A nanobody against the Spo0A-like protein of Longibaculum muris

The binder covered a largely helical surface of the sporulation initiation factor Spo0A-like protein from Longibaculum muris, where hydrophobic side chains lay among charged ones, and reached over the target's C-terminal tail. Nothing here was measured: every structure and every effect on binding is a computed prediction.

Target sequence: MFNIRKQCVINSIKEIAKREGMTVAEVQEHFRGVIEEVRTSDDPEQQAMYCKLFGRKTPTPEEFIYVLSKQTGKVRF

Starting nanobody sequence: EVQLQESGGGLVQAGGSLRLSCAASGSTLSAYLMGWYRQAPGKQREVVAVINLFDETEYVDSVKGRFTISRDNAKNTVYLQMNSLKPEDTAVYYCNVARVSRLLYGEWGKGTLVTVSS

Backbone model:
């Protein structure tokens, strides 16, 4: 089950790459940069949210995107 | 400091159409969730429509079939096409842009007034 969900996110990265005219590696590198920026932020609210979502871990680009995709479903109408 | 530019509001008769736009700075991959919210006088701000990085959309029930959210990735701009407008759509409309580097923490626009006369 976990591997199936990870594969769905990998397919989503491929779709982003195609849409944006980028390679998969370029998309992954973009998100690695974002992850590092958030992980090392001095902003206490950012650090609190990071810890809520990822604990003390550094996610992969795929894990990061997966967690963010779950936050979209929490918008309350 | 961060400036969101909203445009397209105004006065329109019931049944009419308006198109709102909001341009965010930065690259297309920096804006994770973009959305339109509205606040009518004396009411709480409510979500109208959202669009995510994967072009998945959600709408409040009262606007489904009438409003369409879209984004232009090259311009990092979100749009709200509002058709078949009703007096109850009268509100100040705000865009909100949540950046991946700010996680779920979004940046608000200044708002644009939409008035729908009967």
């Amino acid at each position: 089950m976990f591997n199936i969900r990870k594969q769905c996110v990998i397919n989503s990265i491929k779709e982003i790459a195609k849409r944006e005219g980028m390679t998969v590696a370029e998309v992954q590198e973009h998100f690695r940069g974002v992850i590092e920026e958030v992980r090392t932020s001095d902003d206490p609210e950012q650090q609190a949210m990071y810890c809520k979502l990822f604990g003390r871990k550094t996610p992969t680009p795929e894990e990061f995107i997966y967690v963010l995709s779950k936050q979209t479903g929490k918008v309350r109408f | 400091e961060v400036q969101l530019q909203e445009s397209g509001g105004g006065l329109v008769q019931a049944g009419g159409s308006l198109r709102l736009s909001c341009a965010a700075s930065g690259s297309t991959l920096s804006a994770y969730l973009m959305g339109w919210y509205r606040q009518a006088p004396g009411k709480q701000r409510e979500v109208v429509a959202v669009i995510n990085l994967f072009d998945e959309t959600e709408y409040v029930d009262s606007v489904k079939g009438r409003f369409t959210i879209s984004r232009d990735n090259a311009k990092n701009t979100v749009y709200l096409q509002m058709n078949s407008l009703k007096p109850e759509d009268t509100a100040v409309y705000y865009c909100n842009v949540a950046r991946v580097s700010r996680l779920l923490y979004g940046e608000w626009g200044k708002g644009t007034l939409v008035t729908v006369s009967s």

Numbering runs sequentially along each chain, not by an antibody scheme. Binder residues are given by position, and a letter joined to a number always denotes a target residue. At the start, CDR1 lay by E20, H30 and L68, CDR2 by I16, R19 and I65, and CDR3 by V34, M49 and F64, while framework residues met V75 and F77. Each variant was made from the best design so far, called the parent, and compared with it.

1. The changes were L to N at position 29 and Y to D at 32, in CDR1, and V to R at 100, in CDR3. The leucine had touched E20, M22 and H30, the tyrosine had hydrogen-bonded to the backbone of L68 and S69, and the valine had met F31, V34 and L68. The changes were predicted to weaken affinity greatly. No reliable pose emerged, probably because polar and charged groups replaced side chains covering hydrophobic surface.

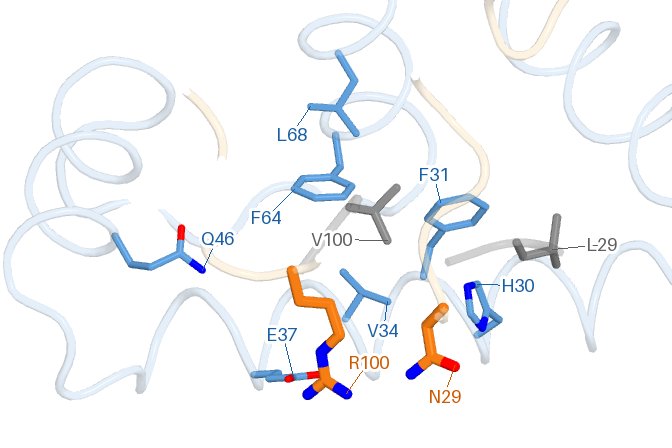
V to R at position 100 and L to N at 29, overlaid on the parent's pose near H30, F31 and V34, with old side chains gray, new ones orange and target residues blue. Dashes in these pictures mark polar contacts in a single prediction; the discussion ignores those that don't recur across predictions.

2. This variant changed L to S at position 29, L to V at 33 and F to Y at 54. Position 29 had lain by E20, M22 and H30, position 33 against T72, and position 54, in CDR2, against S12, I16 and I65. Predicted binding deteriorated versus the parent. The binder could not be placed with confidence; shortening the leucines or adding a hydroxyl near I16 may have been responsible.

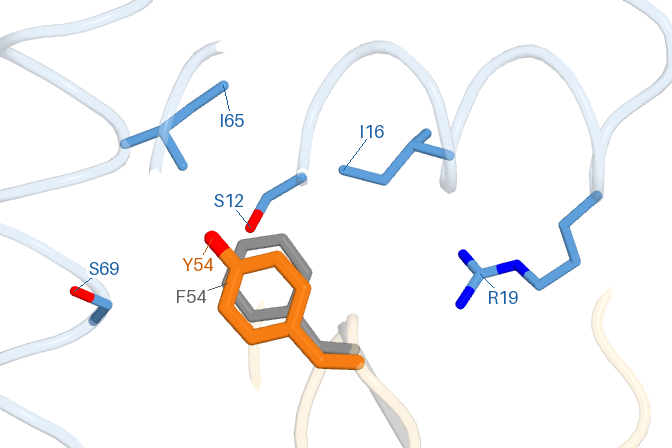
F to Y at position 54, overlaid on the parent's pose near S12, I16 and I65.

3. In CDR3, S became Y at position 101 and R became L at 102. The serine had made a backbone hydrogen bond to Q46, which the arginine only grazed. Against the target, the modelled variant performed worse than the parent. Its placement was uncertain, so the contacts offered no explanation.

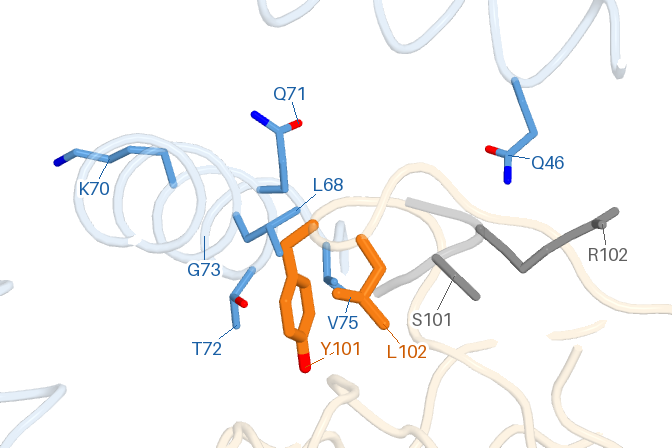
S to Y at position 101 and R to L at 102, overlaid on the parent's pose, with Q46, L68 and Q71.

4. CDR2 received L to I at position 53, F to L at 54 and E to K at 58. Position 53 had touched I16 and made a backbone hydrogen bond to R19, position 54 had met S12, I16 and I65, and position 58 had rested on F77. These changes were expected to make binding tighter. The isoleucine kept the R19 bond and reached F31, the leucine added S69, and the lysine hydrogen-bonded to the backbone of G73 and V75. A lysine amine can donate to backbone carbonyls, as glutamate cannot, though any of the changes could have contributed. This variant became the parent.

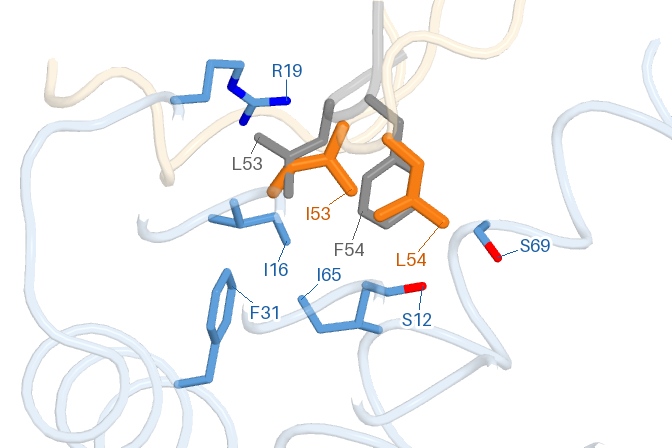
F to L at position 54 and L to I at 53, among I16, R19, F31 and I65.

5. The changes were L to F at position 29, L to W at 54 and R to Y at 102. Position 29 had touched E20, M22, H30 and F31, position 54 had met S12, I16, I65 and S69, and position 102 had brushed Q46. In silico, affinity declined sharply relative to the parent. No dependable pose was found. Tryptophan may have been too bulky for its site, but it was not tested alone.

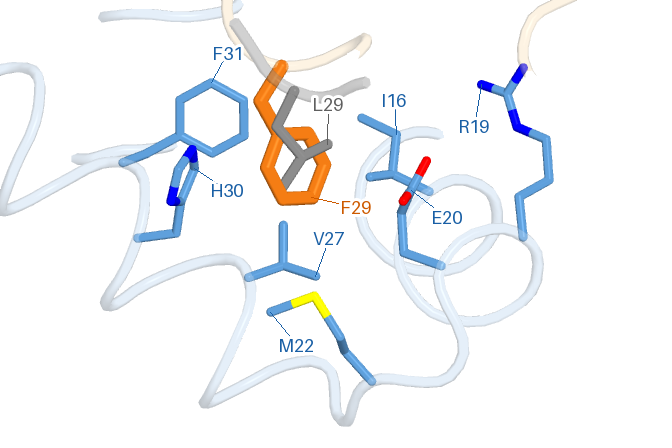
L to F at position 29, near E20, M22, H30 and F31.

6. Here L became A at position 29, N became M at 52 and L became I at 54. The leucines had occupied the sites by M22 and I16, respectively, and the asparagine had hydrogen-bonded to T72 and the S69 backbone. The combination was predicted to weaken affinity severely. The pose was unresolved. Methionine could not replace those hydrogen bonds, and alanine probably left hydrophobic surface uncovered.

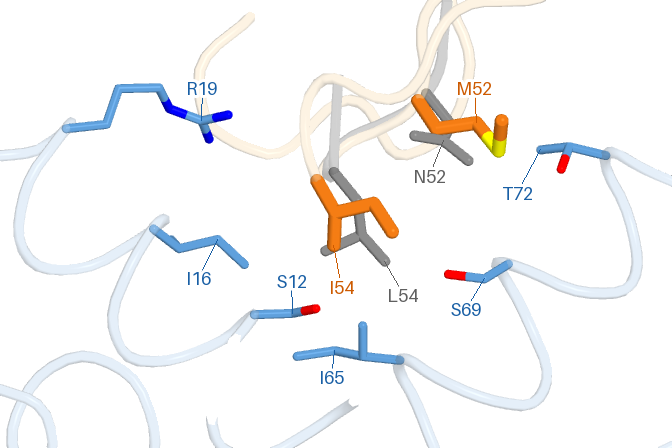
L to I at position 54 and N to M at 52, near I16, S69 and T72.

7. This variant changed L to F at position 29, S to N at 30 and S to P at 101. The leucine had touched E20, M22, H30 and F31; position 30 had no stable partner, and position 101 only skimmed V34, E37, V38 and Q46. Predicted binding improved over the parent. The phenylalanine kept the leucine's contacts and added I16, the asparagine hydrogen-bonded to H30, and the proline settled against E37. The ring plausibly filled its site better, which suggested that the other changes had hurt variant 5, and proline may have stiffened CDR3. All three were carried forward.

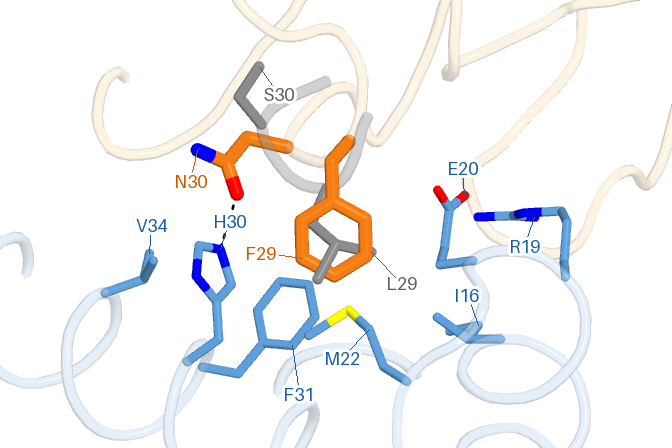
L to F at position 29 and S to N at 30, with I16, M22, H30 and F31.

8. The changes were L to F at position 54 and Y to W at 59. The leucine had met S12, I16, I65 and S69, while the tyrosine had grazed F77. Against the target, the variant was predicted to perform far worse than the parent. The ring lay by C8, V9, Y66 and S69, the tryptophan found no lasting contact, and position 53 lost R19 and F31. Although the starting design had carried this phenylalanine, here its bulk may have displaced CDR2.

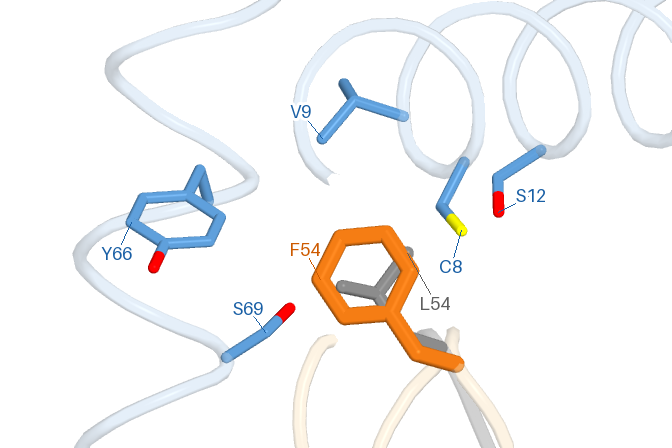
L to F at position 54, with the parent overlaid on the new pose near C8, V9, Y66 and S69.

9. Here F became L at position 29, D became G at 55 and P became S at 101. The ring had spanned I16, E20, M22, H30 and F31, the aspartate had formed a salt bridge with R19, and the proline had touched E37. These changes were expected to make binding much weaker. The leucine missed I16 and F31 and the glycine had no partner, although the serine made a backbone hydrogen bond to Q46. Lost packing and the broken ion pair probably both mattered.

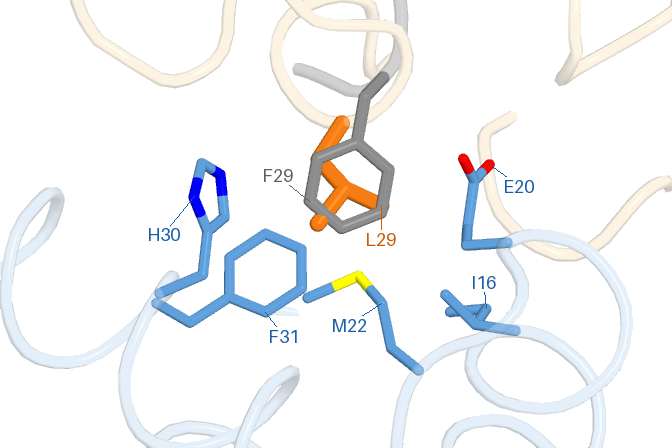
F to L at position 29, with I16, M22, H30 and F31.

10. The changes were K to R at position 58, Y to E at 59 and L to Y at 103. The lysine had lain against T72 and F77, and the tyrosine had brushed F77. The leucine had nestled among V38, M49, Y50 and L53, its backbone bonded to Q46. In silico, affinity fell steeply relative to the parent. The arginine kept the lysine's contacts and added backbone hydrogen bonds, and the glutamate still skimmed F77, but position 103 lost its hold. A large, polar-tipped ring probably did not fit the leucine's site.

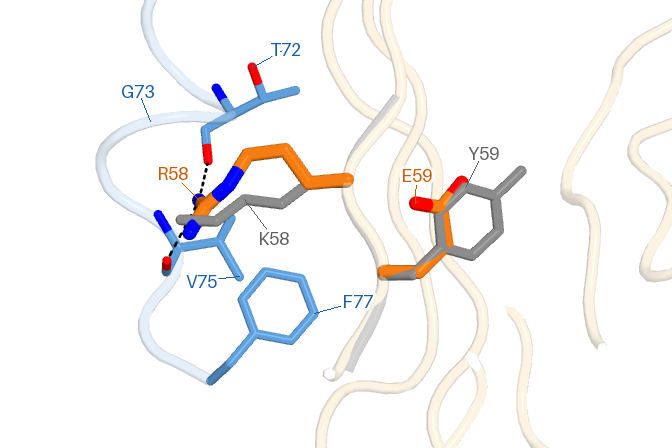
K to R at position 58 and Y to E at 59, near T72, V75 and F77.

11. This variant changed L to V at position 54 and A to E at 98, in CDR3. The leucine had touched S12, I16, I65 and S69; the alanine had no regular contact. The pair was predicted to improve affinity. The valine retained only S12 and I16, while the glutamate formed a salt bridge with K74. The new charge pair was the more evident gain, though neither change was isolated. Both passed into the parent.

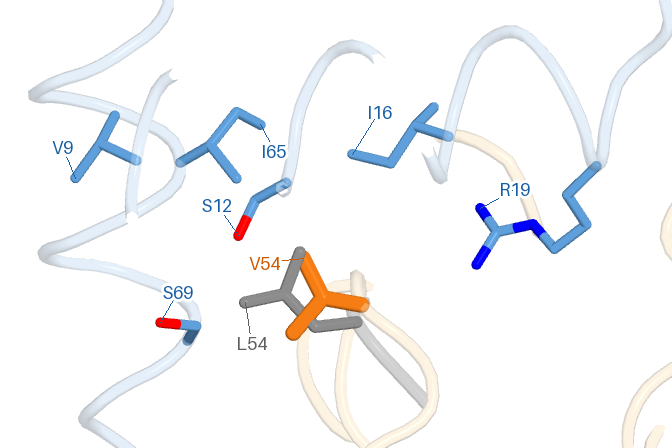
L to V at position 54, near S12, I16, I65 and S69.

12. The changes were T to L at position 28, A to V at 31 and L to G at 104. Only the leucine had been steadily engaged, with M49 and L53. Computed binding deteriorated versus the parent. None of the new residues held the target, position 54 left I16, and the salt bridge to K74 disappeared. These indirect losses may have accounted for the decline.

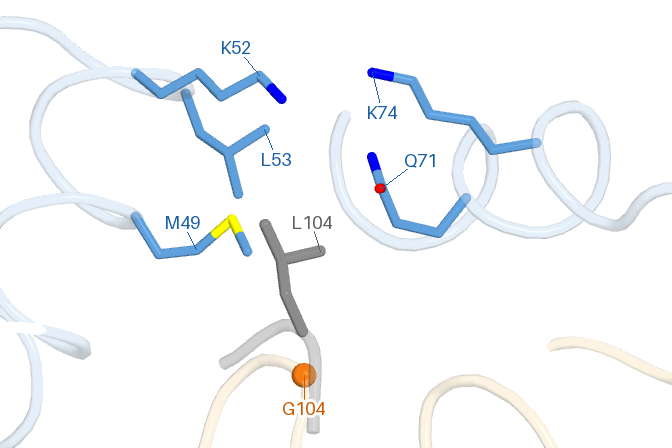
L to G at position 104, near M49, L53 and K74.

13. Here A became V at position 31, V became A at 100 and G became S at 106. Position 100 had touched V34 and F64, and the others had no consistent partners. Against the target, the modelled variant performed much worse than the parent. The alanine kept only F64, positions 31 and 106 stayed unengaged, and position 54 again left I16. The valine at 31, shared with variant 12, may have disturbed the neighbouring loops.

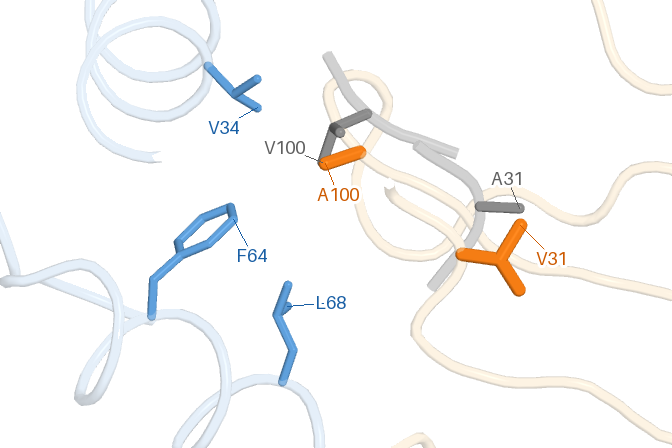
V to A at position 100 and A to V at 31, with V34, F64 and L68.

14. The changes were Y to S at position 32, N to H at 52 and L to W at 104. The tyrosine had covered L68 and Q71, the asparagine had touched T72 and bonded to the S69 backbone, and the leucine had met M49 and L53. These changes were expected to make binding far weaker. No trustworthy pose remained, perhaps because a ring was removed from L68 while bulkier groups were introduced elsewhere.

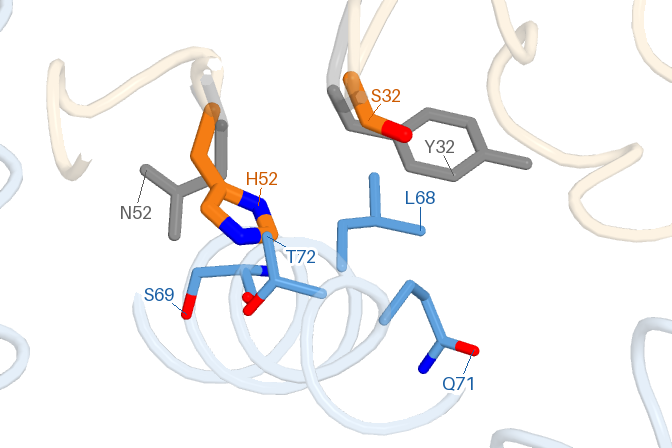
N to H at position 52 and Y to S at 32, overlaid on the parent's pose near L68, S69 and T72.

15. This variant combined T to L at position 28, V to A at 100 and L to G at 104. The threonine had been unengaged, the valine had touched V34 and F64, and the leucine M49 and L53. In silico, affinity improved over the parent. Position 28 stayed free, the alanine kept F64, and the glycine grazed M49 and K74, while position 33 gained V75 and position 58 gained T72. The contacts did not clearly explain the gain, though a slimmer CDR3 may have let the binder reseat. Each change had appeared in variant 12 or 13, which strengthened the suspicion of valine at 31. This became the parent.

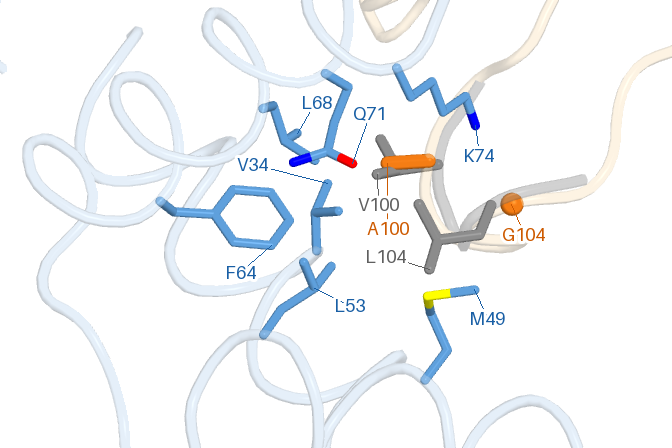
V to A at position 100 and L to G at 104, with V34, M49, F64 and K74.

16. The changes were Y to R at position 32, Y to F at 59 and P to R at 101. Position 32 had covered L68 and Q71, position 59 had brushed F77, and the proline had touched E37. The set was predicted to weaken affinity greatly. Positions 32 and 59 kept their partners, and the arginine at 101 reached V34 and formed a salt bridge with E37, but positions 33 and 50 lost their grip on the tail. The ion pair apparently could not offset that loss or the removal of the proline.

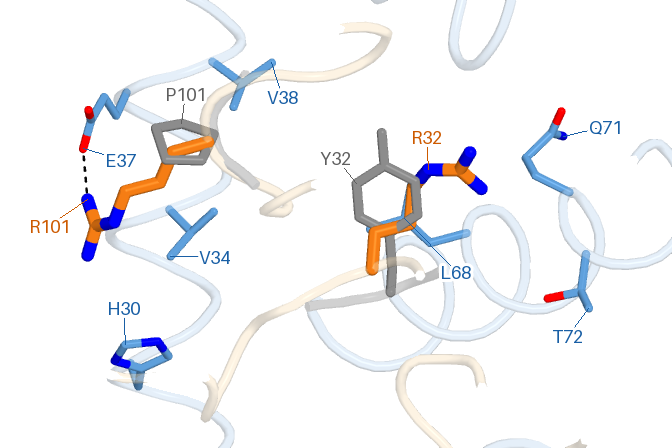
P to R at position 101 and Y to R at 32, with V34, E37, L68 and Q71.

17. Here D became S at position 55 and R became Y at 102. The aspartate had paired with R19, and the arginine had skimmed Q46. Predicted binding deteriorated sharply versus the parent. The serine only grazed R19, and the tyrosine only grazed Q46. As in variant 9, the lost salt bridge was a likely cause, although tyrosine at 102 had also appeared in the unfavorable variant 5.

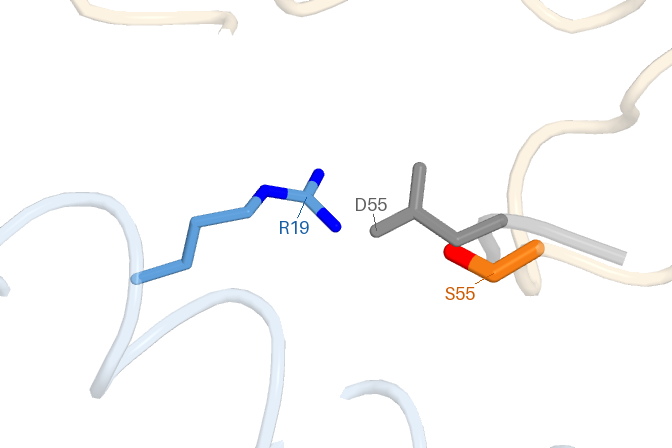
D to S at position 55, beside R19.

18. The changes were N to M at position 30 and Y to F at 59. The asparagine had hydrogen-bonded to H30, and the tyrosine had lightly touched F77. Against the target, the variant was predicted to perform worse than the parent. The methionine lay along H30, F31 and V34, the phenylalanine still brushed F77, and position 53 lost I65. The added hydrophobic contact may not have repaid the lost hydrogen bond.

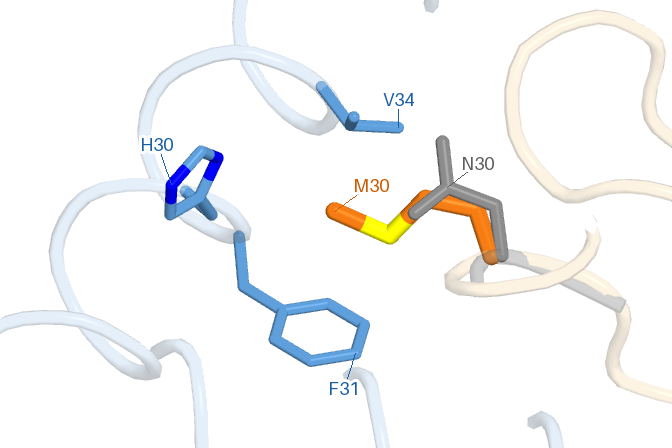
N to M at position 30, with H30, F31 and V34.

19. This variant changed E to R at position 98 and G to S at 106. The glutamate had paired with K74, and the glycine had no stable contact. These changes were expected to make binding weaker. Neither new residue engaged the target, although position 105 gained a hydrogen bond to D43. Reversing the charge beside K74 was the likeliest cause.

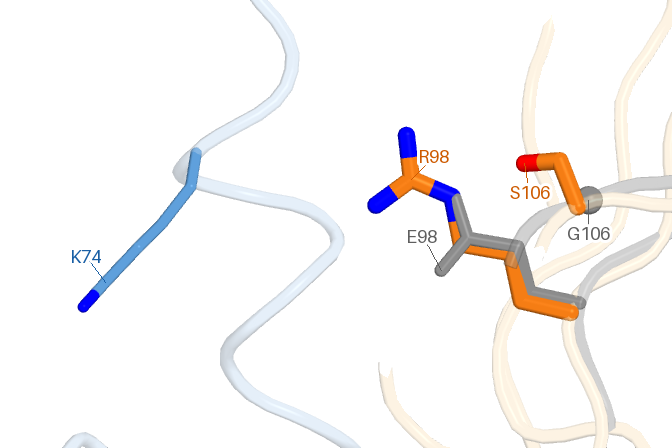
E to R at position 98 and G to S at 106, with K74.

Variant 15 was the best overall, combining the changes of variants 4, 7, 11 and 15. Its interface was confidently modelled, and it was predicted to bind far better than the starting design.

Final sequence: EVQLQESGGGLVQAGGSLRLSCAASGSLFNAYLMGWYRQAPGKQREVVAVINIVDETKYVDSVKGRFTISRDNAKNTVYLQMNSLKPEDTAVYYCNVERAPRLGYGEWGKGTLVTVSS

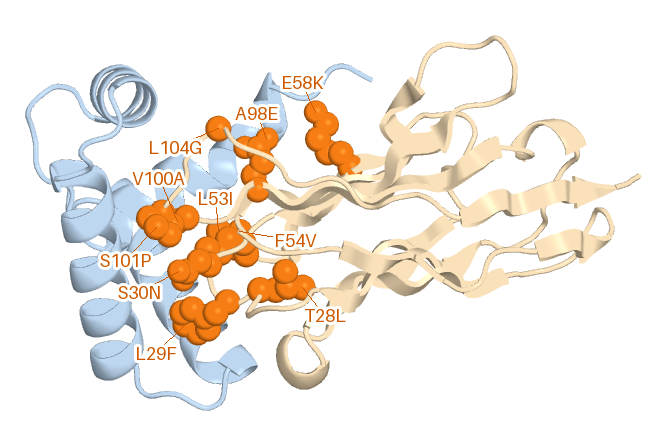
The final complex, with the target pale blue, the binder pale orange and side chains that differ from the start as orange spheres.

Because changes always came in groups, the preferences at single positions remained inferences. The predictions favored hydrophobic anchors of the appropriate size: F at position 29 against M22, H30 and F31, I at 53 by F31 and I65, a compact V or L at 54 by I16, and L at 103 by V38 and M49. They also favored Y at 32 over L68, aliphatic residues at 33, 47, 50 and 60 against the tail, and A at 100, P at 101 and G at 104 in CDR3. The preferred polar partners were D at 55 for R19, E at 98 for K74, N at 30 for H30 and N at 52 for the S69 backbone, with K at 58 lying along T72 and F77. The predictions argued against small or polar residues at 29, valine at 31, introducing rings at 54 or 103, and giving up either acidic partner of the target's basic residues.